The surface this binder covers is mostly helical, with histidines and arginines lying among a few hydrophobic side chains. It belongs to a DUF2218 domain-containing protein, and the binder is a helical miniprotein of 93 residues.

The target sequence: MTVAERWTARAAVATSVGERYAKQLASHLGHKAEVREEAEGRRVVLGDGSCLLVPGGAGLELRAEASSPESLAGVQHVVGSHLERFGRRDALVVVWTGPDA

The starting binder: SEDEFLRRFARAIIKENYKDADEEITEEEAAREARLEVEEFSDDTKLWMAEWDLAFLRDKAREGDEDAAAAVPLAERAIEILRRRQRERRAAQ

Computed backbone of the complex, before any changes:
Amino acid sequence: MTVAERWTARAAVATSVGERYAKQLASHLGHKAEVREEAEGRRVVLGDGSCLLVPGGAGLELRAEASSPESLAGVQHVVGSHLERFGRRDALVVVWTGPDA
Amino acid sequence: SEDEFLRRFARAIIKENYKDADEEITEEEAAREARLEVEEFSDDTKLWMAEWDLAFLRDKAREGDEDAAAAVPLAERAIEILRRRQRERRAAQ
């Protein structure tokens, strides 16, 4: 079966080095996950979901999606926790809006 | 203590993450970040991260990274600790 449901969540992370964190996330997660280049950034494919990493403005936008709320939570946890770890020196905080169906 | 062990594992994975990003970190900086990580992440988050970390470390070890290879048993032990804590929490409910 193809996709029946799409659940999304977004986070806007304030940082002056958003491009650097997007590259670090893609590089690190890319050891085990497919990374696709897209017009707005890099998409990390995580099971039946993904997270698009969109650097720009004064930060980094994360656009997570998955086929269930449970899978979406997994995407949020993988990406968000890694970004908070990488951004420890900058005290990065990832705050999600969603999930939205 | 178990939290000292979890900090030891966290230091190892943090250093591997900086190396993978082609960046430098001192031992003192890695220890500080490890302490904060163990303090700030819940045990469920630590378990989730450690399972991802184990897969990453095994891949890096296969590529010839000896520091990653040495960190694999640390990740395995951290997962054992965190799963035991999870079981104990669930049994208490």

Every structure and change in binding described here comes from computer prediction, with no laboratory measurement behind it. Each variant makes its mutations in the binder and is compared with the best design so far.

What does N17E+M49E do? Binder Asn17 hydrogen-bonds to target His28 and rests against Phe86, while binder Met49 contacts target Ser81, His82 and Arg85. The predicted effect is strongly negative, and the starting design stays. No reliable bound arrangement emerges. Partly burying new charges may be costly, but neither mutation is tested alone.

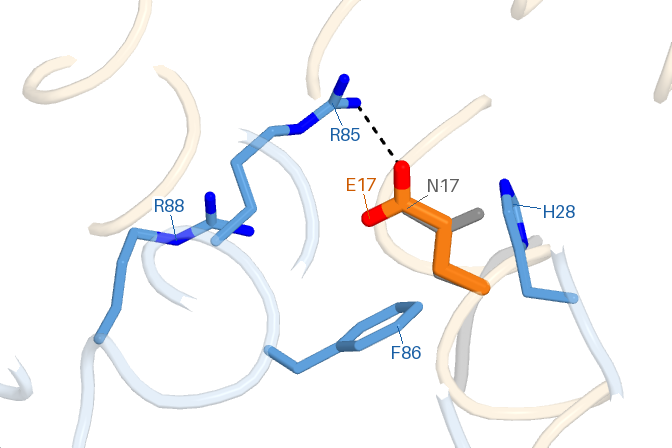
N17E beside target His28, Arg85, Phe86 and Arg88, with the old side chain gray, the new one orange and target residues blue. Here and below, any dashes link polar atoms that lie close in one sampled model; the text counts only contacts that most of the models share.

How about E33F+L36V? Glu33 and Leu36, on the binder's second helix, both lie against target Arg88. The calculation strongly favors this pair, and it is carried forward. Val36 keeps the contact, Phe33 spans target Arg88 and Arg89, and binder Asn17 gains a hydrogen bond to target Arg85. Aromatic rings sit well against arginine's flat charged group, which may contribute, though the mutations share the credit.

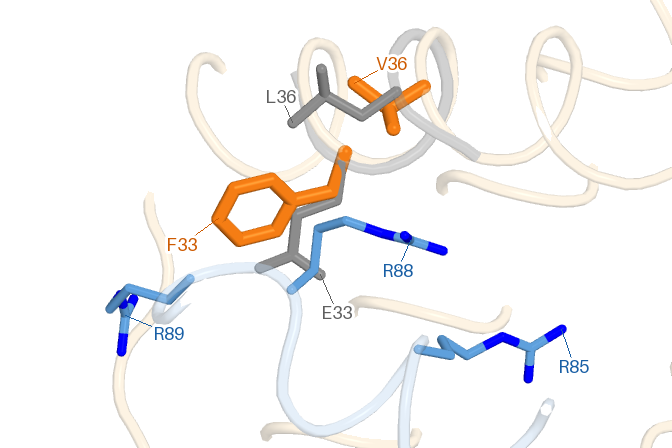
E33F+L36V with target Arg85, Arg88 and Arg89.

What happens with E37Y+M49Y? Binder Glu37 forms a salt bridge with target Arg85, which Met49 touches along with target Ser81 and His82. This variant is heavily disfavored and dropped. Its placement on the target is unreliable, so crowding by the rigid rings is only a guess.

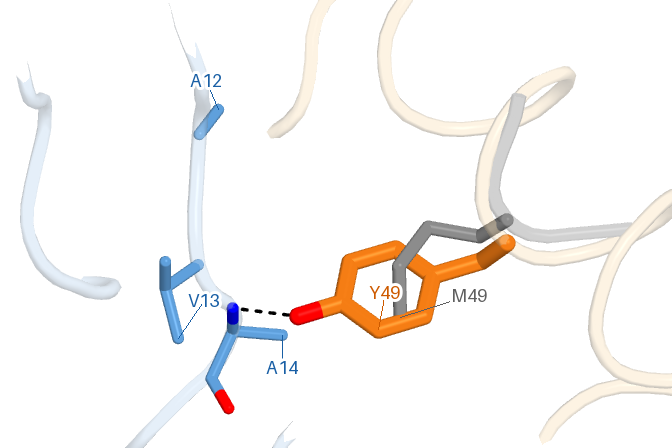
M49Y with target Ala12, Val13 and Ala14, the old binder overlaid on the new pose.

How does N17Y+I25V fare? Binder Asn17 now hydrogen-bonds to target His28 and Arg85, while Ile25, in a binder loop, grazes target Arg89. The predicted effect is large and negative. Tyr17 keeps the bond to Arg85 but merely leans on His28, and binder Ile14 loses touch with Arg85. The larger residue may fit this polar spot poorly, although I25V could also matter.

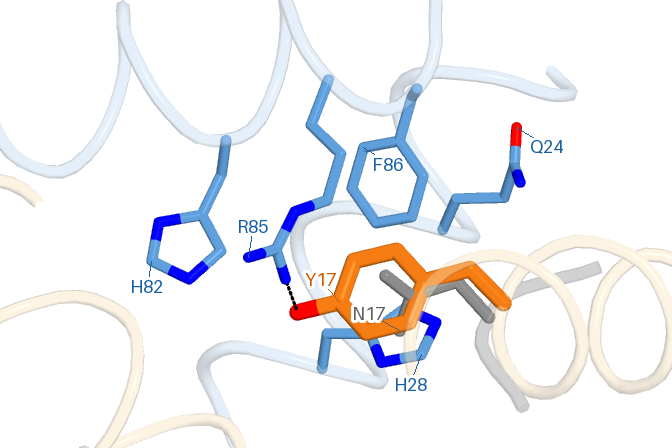
N17Y among target Gln24, His28, His82, Arg85 and Phe86.

What do the positive charges of I14K+N17R bring? They replace Ile14, which lies against target Arg85, and Asn17, with its bonds to target His28 and Arg85. The calculation strongly disfavors them. The binder sits differently, with Arg17 bonding to target His28 and touching His82, which Lys14 only brushes. Repulsion from the target's arginines is a plausible cause.

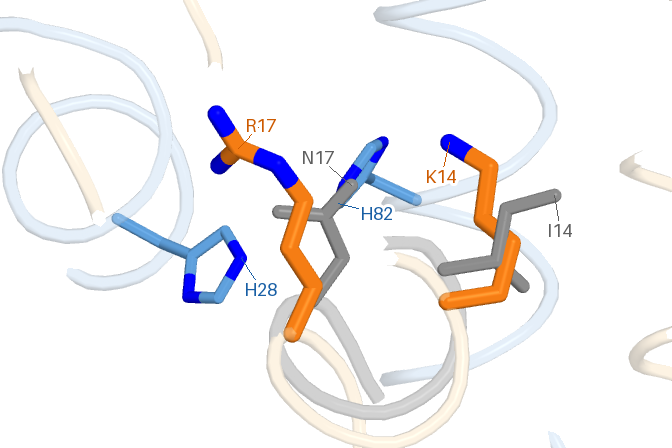
I14K+N17R with target His28 and His82, the old binder overlaid on the new pose.

What follows from W48N? Trp48, on the binder's third helix, rests on target His77 in the best design so far. The predicted effect is positive, so Asn48 joins Phe33 and Val36 from here on. The asparagine hardly reaches target Val78, and the contacts do not explain the gain.

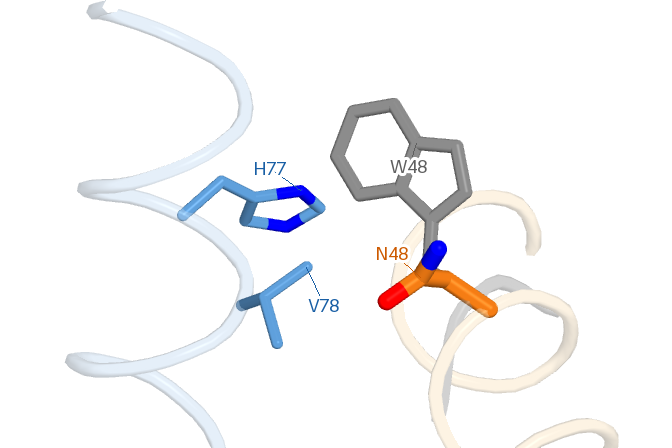
W48N beside target His77 and Val78.

Does K60I make a difference? Binder Lys60 only skims target His31. The prediction is essentially unchanged, and the lysine stays. Ile60 makes equally faint contact, suggesting a peripheral position.

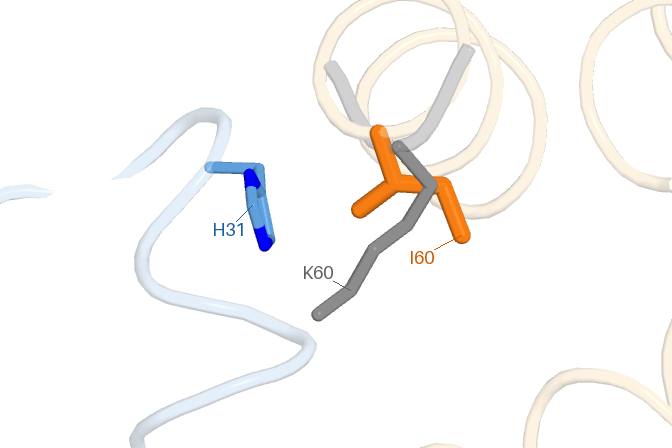
K60I near target His31.

What does a ring do in I13F? Ile13, on the binder's first helix, sits against target Arg85. The mutation is strongly disfavored by the calculation. Phe13 adds contact with target His28, but binder Ile14 leaves Arg85, and binder Asn17 loses its hydrogen bond to His28 and a backbone bond with target Gln24. The extra bulk probably displaces its neighbors.

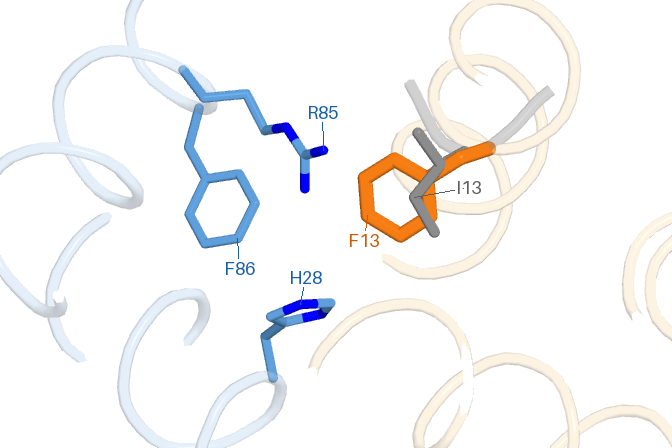
I13F with target His28, Arg85 and Phe86.

Where does N48I+F56E lead? Binder Asn48 grazes target Val78, and binder Phe56 lies against target His28 and His31. The predicted effect is sharply negative. Ile48 settles onto Val78, and Glu56 touches both histidines and bonds to His28, yet the same Ile14 and Asn17 contacts vanish as with I13F. Losing aromatic packing against the histidines may be responsible, though F56E is not isolated.

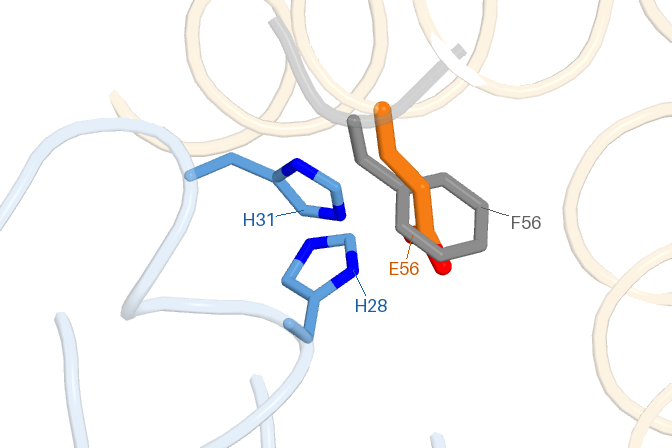
F56E beside target His28 and His31.

And F41K+T45S? Binder Phe41 touches target Ser81, and binder Thr45 hydrogen-bonds to target His77. The calculation has no real preference, so neither is kept. Ser45 preserves the bond, while Lys41 brings a like charge near target Arg88. Binder Glu37 switches its salt bridge from target Arg85 to Arg88, and binder Glu23 gains one with target Arg89, perhaps balancing the costs.

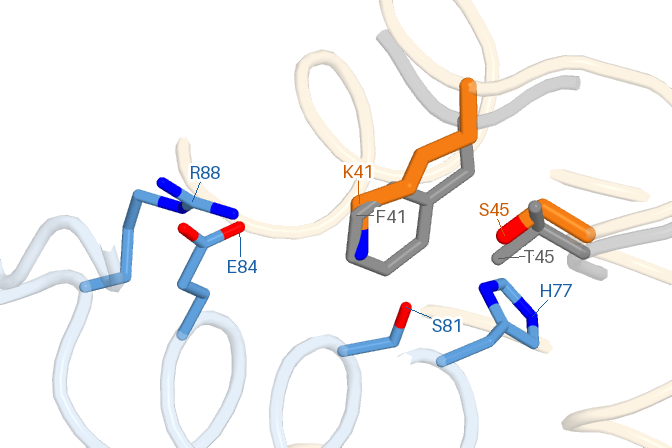
F41K+T45S with target His77, Ser81, Glu84 and Arg88.

What comes of Y18W+F33L? Binder Tyr18 contacts target Arg89, and Phe33 covers both that arginine and target Arg88. The variant is disfavored by the calculation. Trp18 still meets Arg89, but Leu33 reaches only Arg88. Binder Asn48 picks up target His77, while binder Ile14 loses target Arg85. Reduced coverage of the arginines may be the cost.

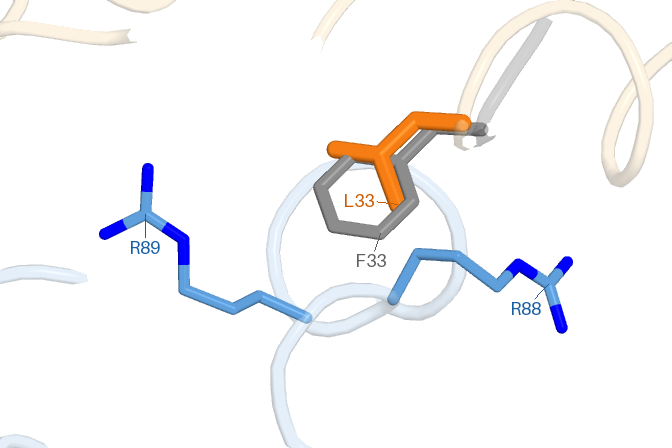
F33L beside target Arg88 and Arg89.

How does the interface respond to E29D+V36Q? Binder Glu29 forms a salt bridge with target Arg89, and binder Val36 touches target Arg88. The predicted effect is about neutral, and the pair is set aside. Gln36 maintains its contact, whereas the shorter Asp29 scarcely reaches Arg89, so that bridge may count for little.

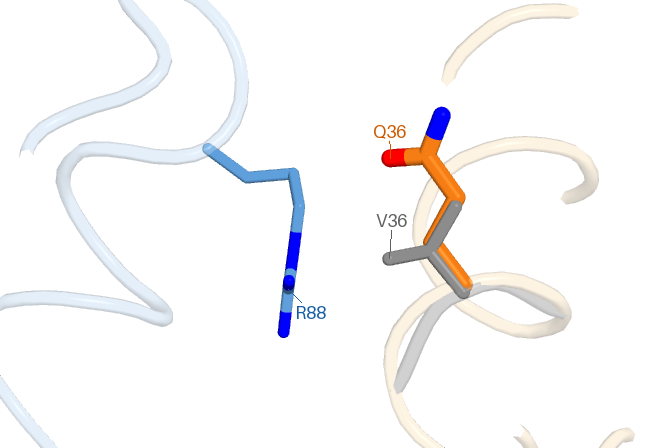
V36Q next to target Arg88.

What if E29V removes the charge that pairs with target Arg89 altogether? Again the prediction hardly moves, and Glu29 remains. Val29 has no consistent target contact, supporting the idea that the bridge is dispensable. Surface salt bridges often add little because water competes for both partners.

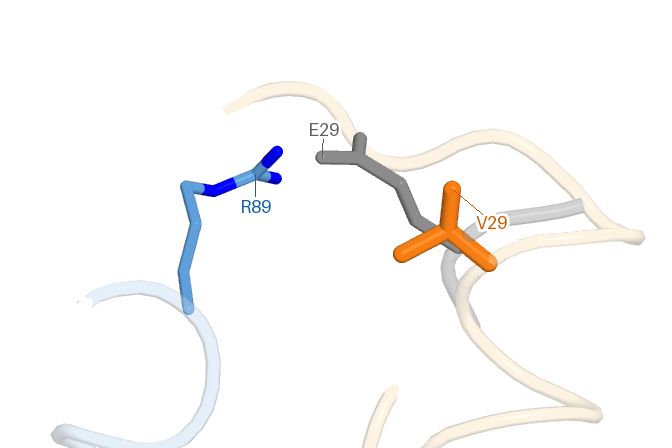
E29V with target Arg89.

What does Y18W do alone, replacing the tyrosine that rests on target Arg89? It comes out about level in the calculation and is not adopted. Trp18 now contacts target Phe86, and binder Glu37 gains a salt bridge with target Arg88. This points to F33L, alone or in combination, as the source of the Y18W+F33L penalty.

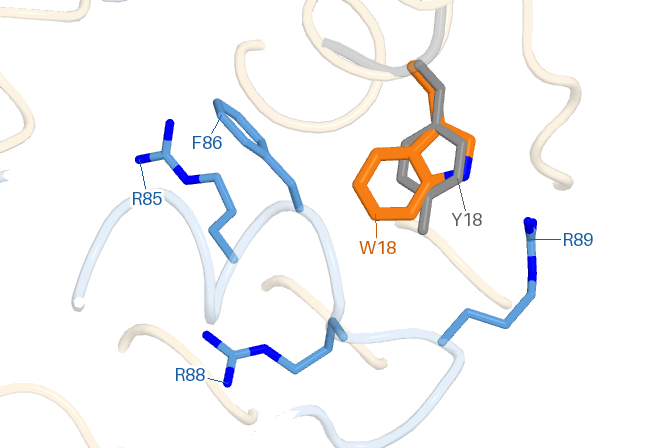
Y18W among target Arg85, Phe86, Arg88 and Arg89.

Does side-chain length matter in E24D? Glu24, in a binder loop, makes a backbone hydrogen bond with target Arg89. The predicted effect is negligible, leaving Glu24 in place. Asp24 makes the same bond, which seems indifferent to the shortening.

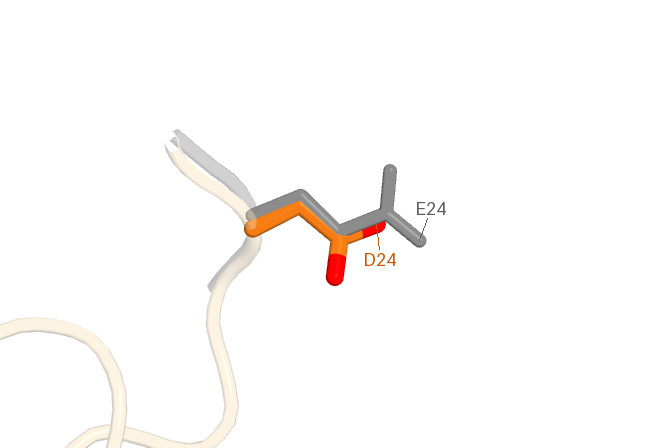
E24D, with no target residue close enough to draw.

What is the effect of E37W+N48F? Binder Glu37 pairs with target Arg85, and binder Asn48 brushes target Val78. The calculation returns a near tie, so the best design so far stands. Trp37 lies on Arg85 without a salt bridge, and Phe48 contacts target His77, Val78 and His82. Other gains include a bridge from binder Glu23 to target Arg89, but the binder's first helix loses contacts with target Gln24, Ser27 and His28. Gains and losses may cancel.

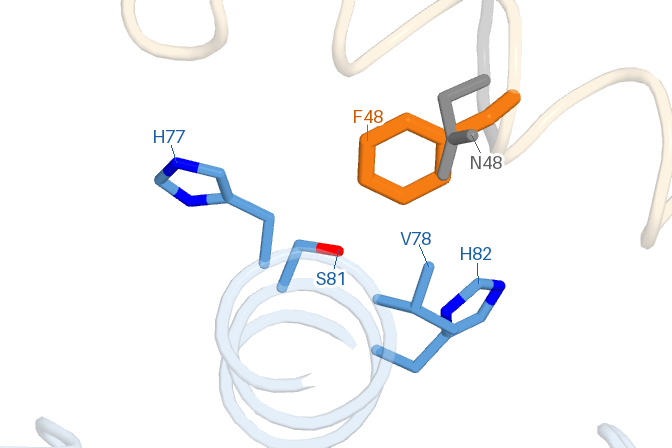
N48F with target His77, Val78, Ser81 and His82.

The best design overall carries E33F+L36V+W48N. It is strongly favored over the start, and its interface is predicted with confidence.

Its sequence: SEDEFLRRFARAIIKENYKDADEEITEEEAARFARVEVEEFSDDTKLNMAEWDLAFLRDKAREGDEDAAAAVPLAERAIEILRRRQRERRAAQ

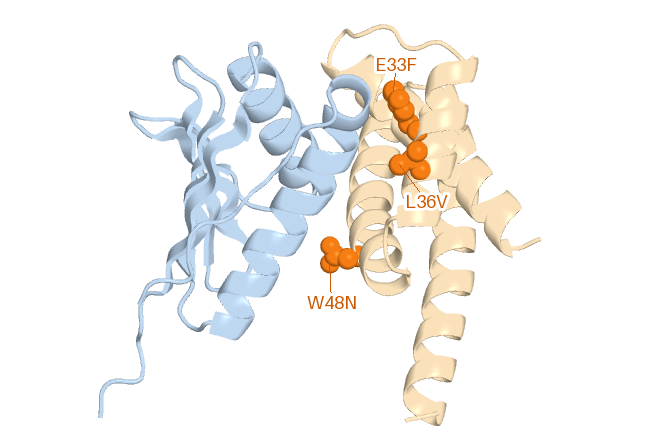
The whole final complex, with the target pale blue, the binder pale orange and side chains that differ from the start as orange spheres.

So what does this target want? The predictions favor an aromatic ring at binder position 33, across target Arg88 and Arg89, with valine or glutamine at 36. On the binder's first helix they favor Ile13 and Ile14 against target Arg85, and a compact, polar Asn17 bonding to target His28 and Arg85. On the third they favor flexible, hydrophobic Met49, aromatic Phe56 against target His28 and His31, and asparagine over tryptophan at 48. Of these, only positions 13 and 48 are tested singly.

Binder Trp52 nestles among target Leu29, Leu46, Val78 and His82, while binder Glu40 and Asp53 pair with target Arg88 and Arg85 respectively. A large aromatic and acidic side chains look well suited there, though none is varied. Binder positions 18, 24, 29 and 60 tolerate the single changes tried.

The predictions argue against extra bulk at binder position 13, and against combinations that put charges at 14 or 56, or charges or tyrosine at 17 or 49. They favor a binder that covers the target's arginines while preserving the close fit around its His28 and Arg85.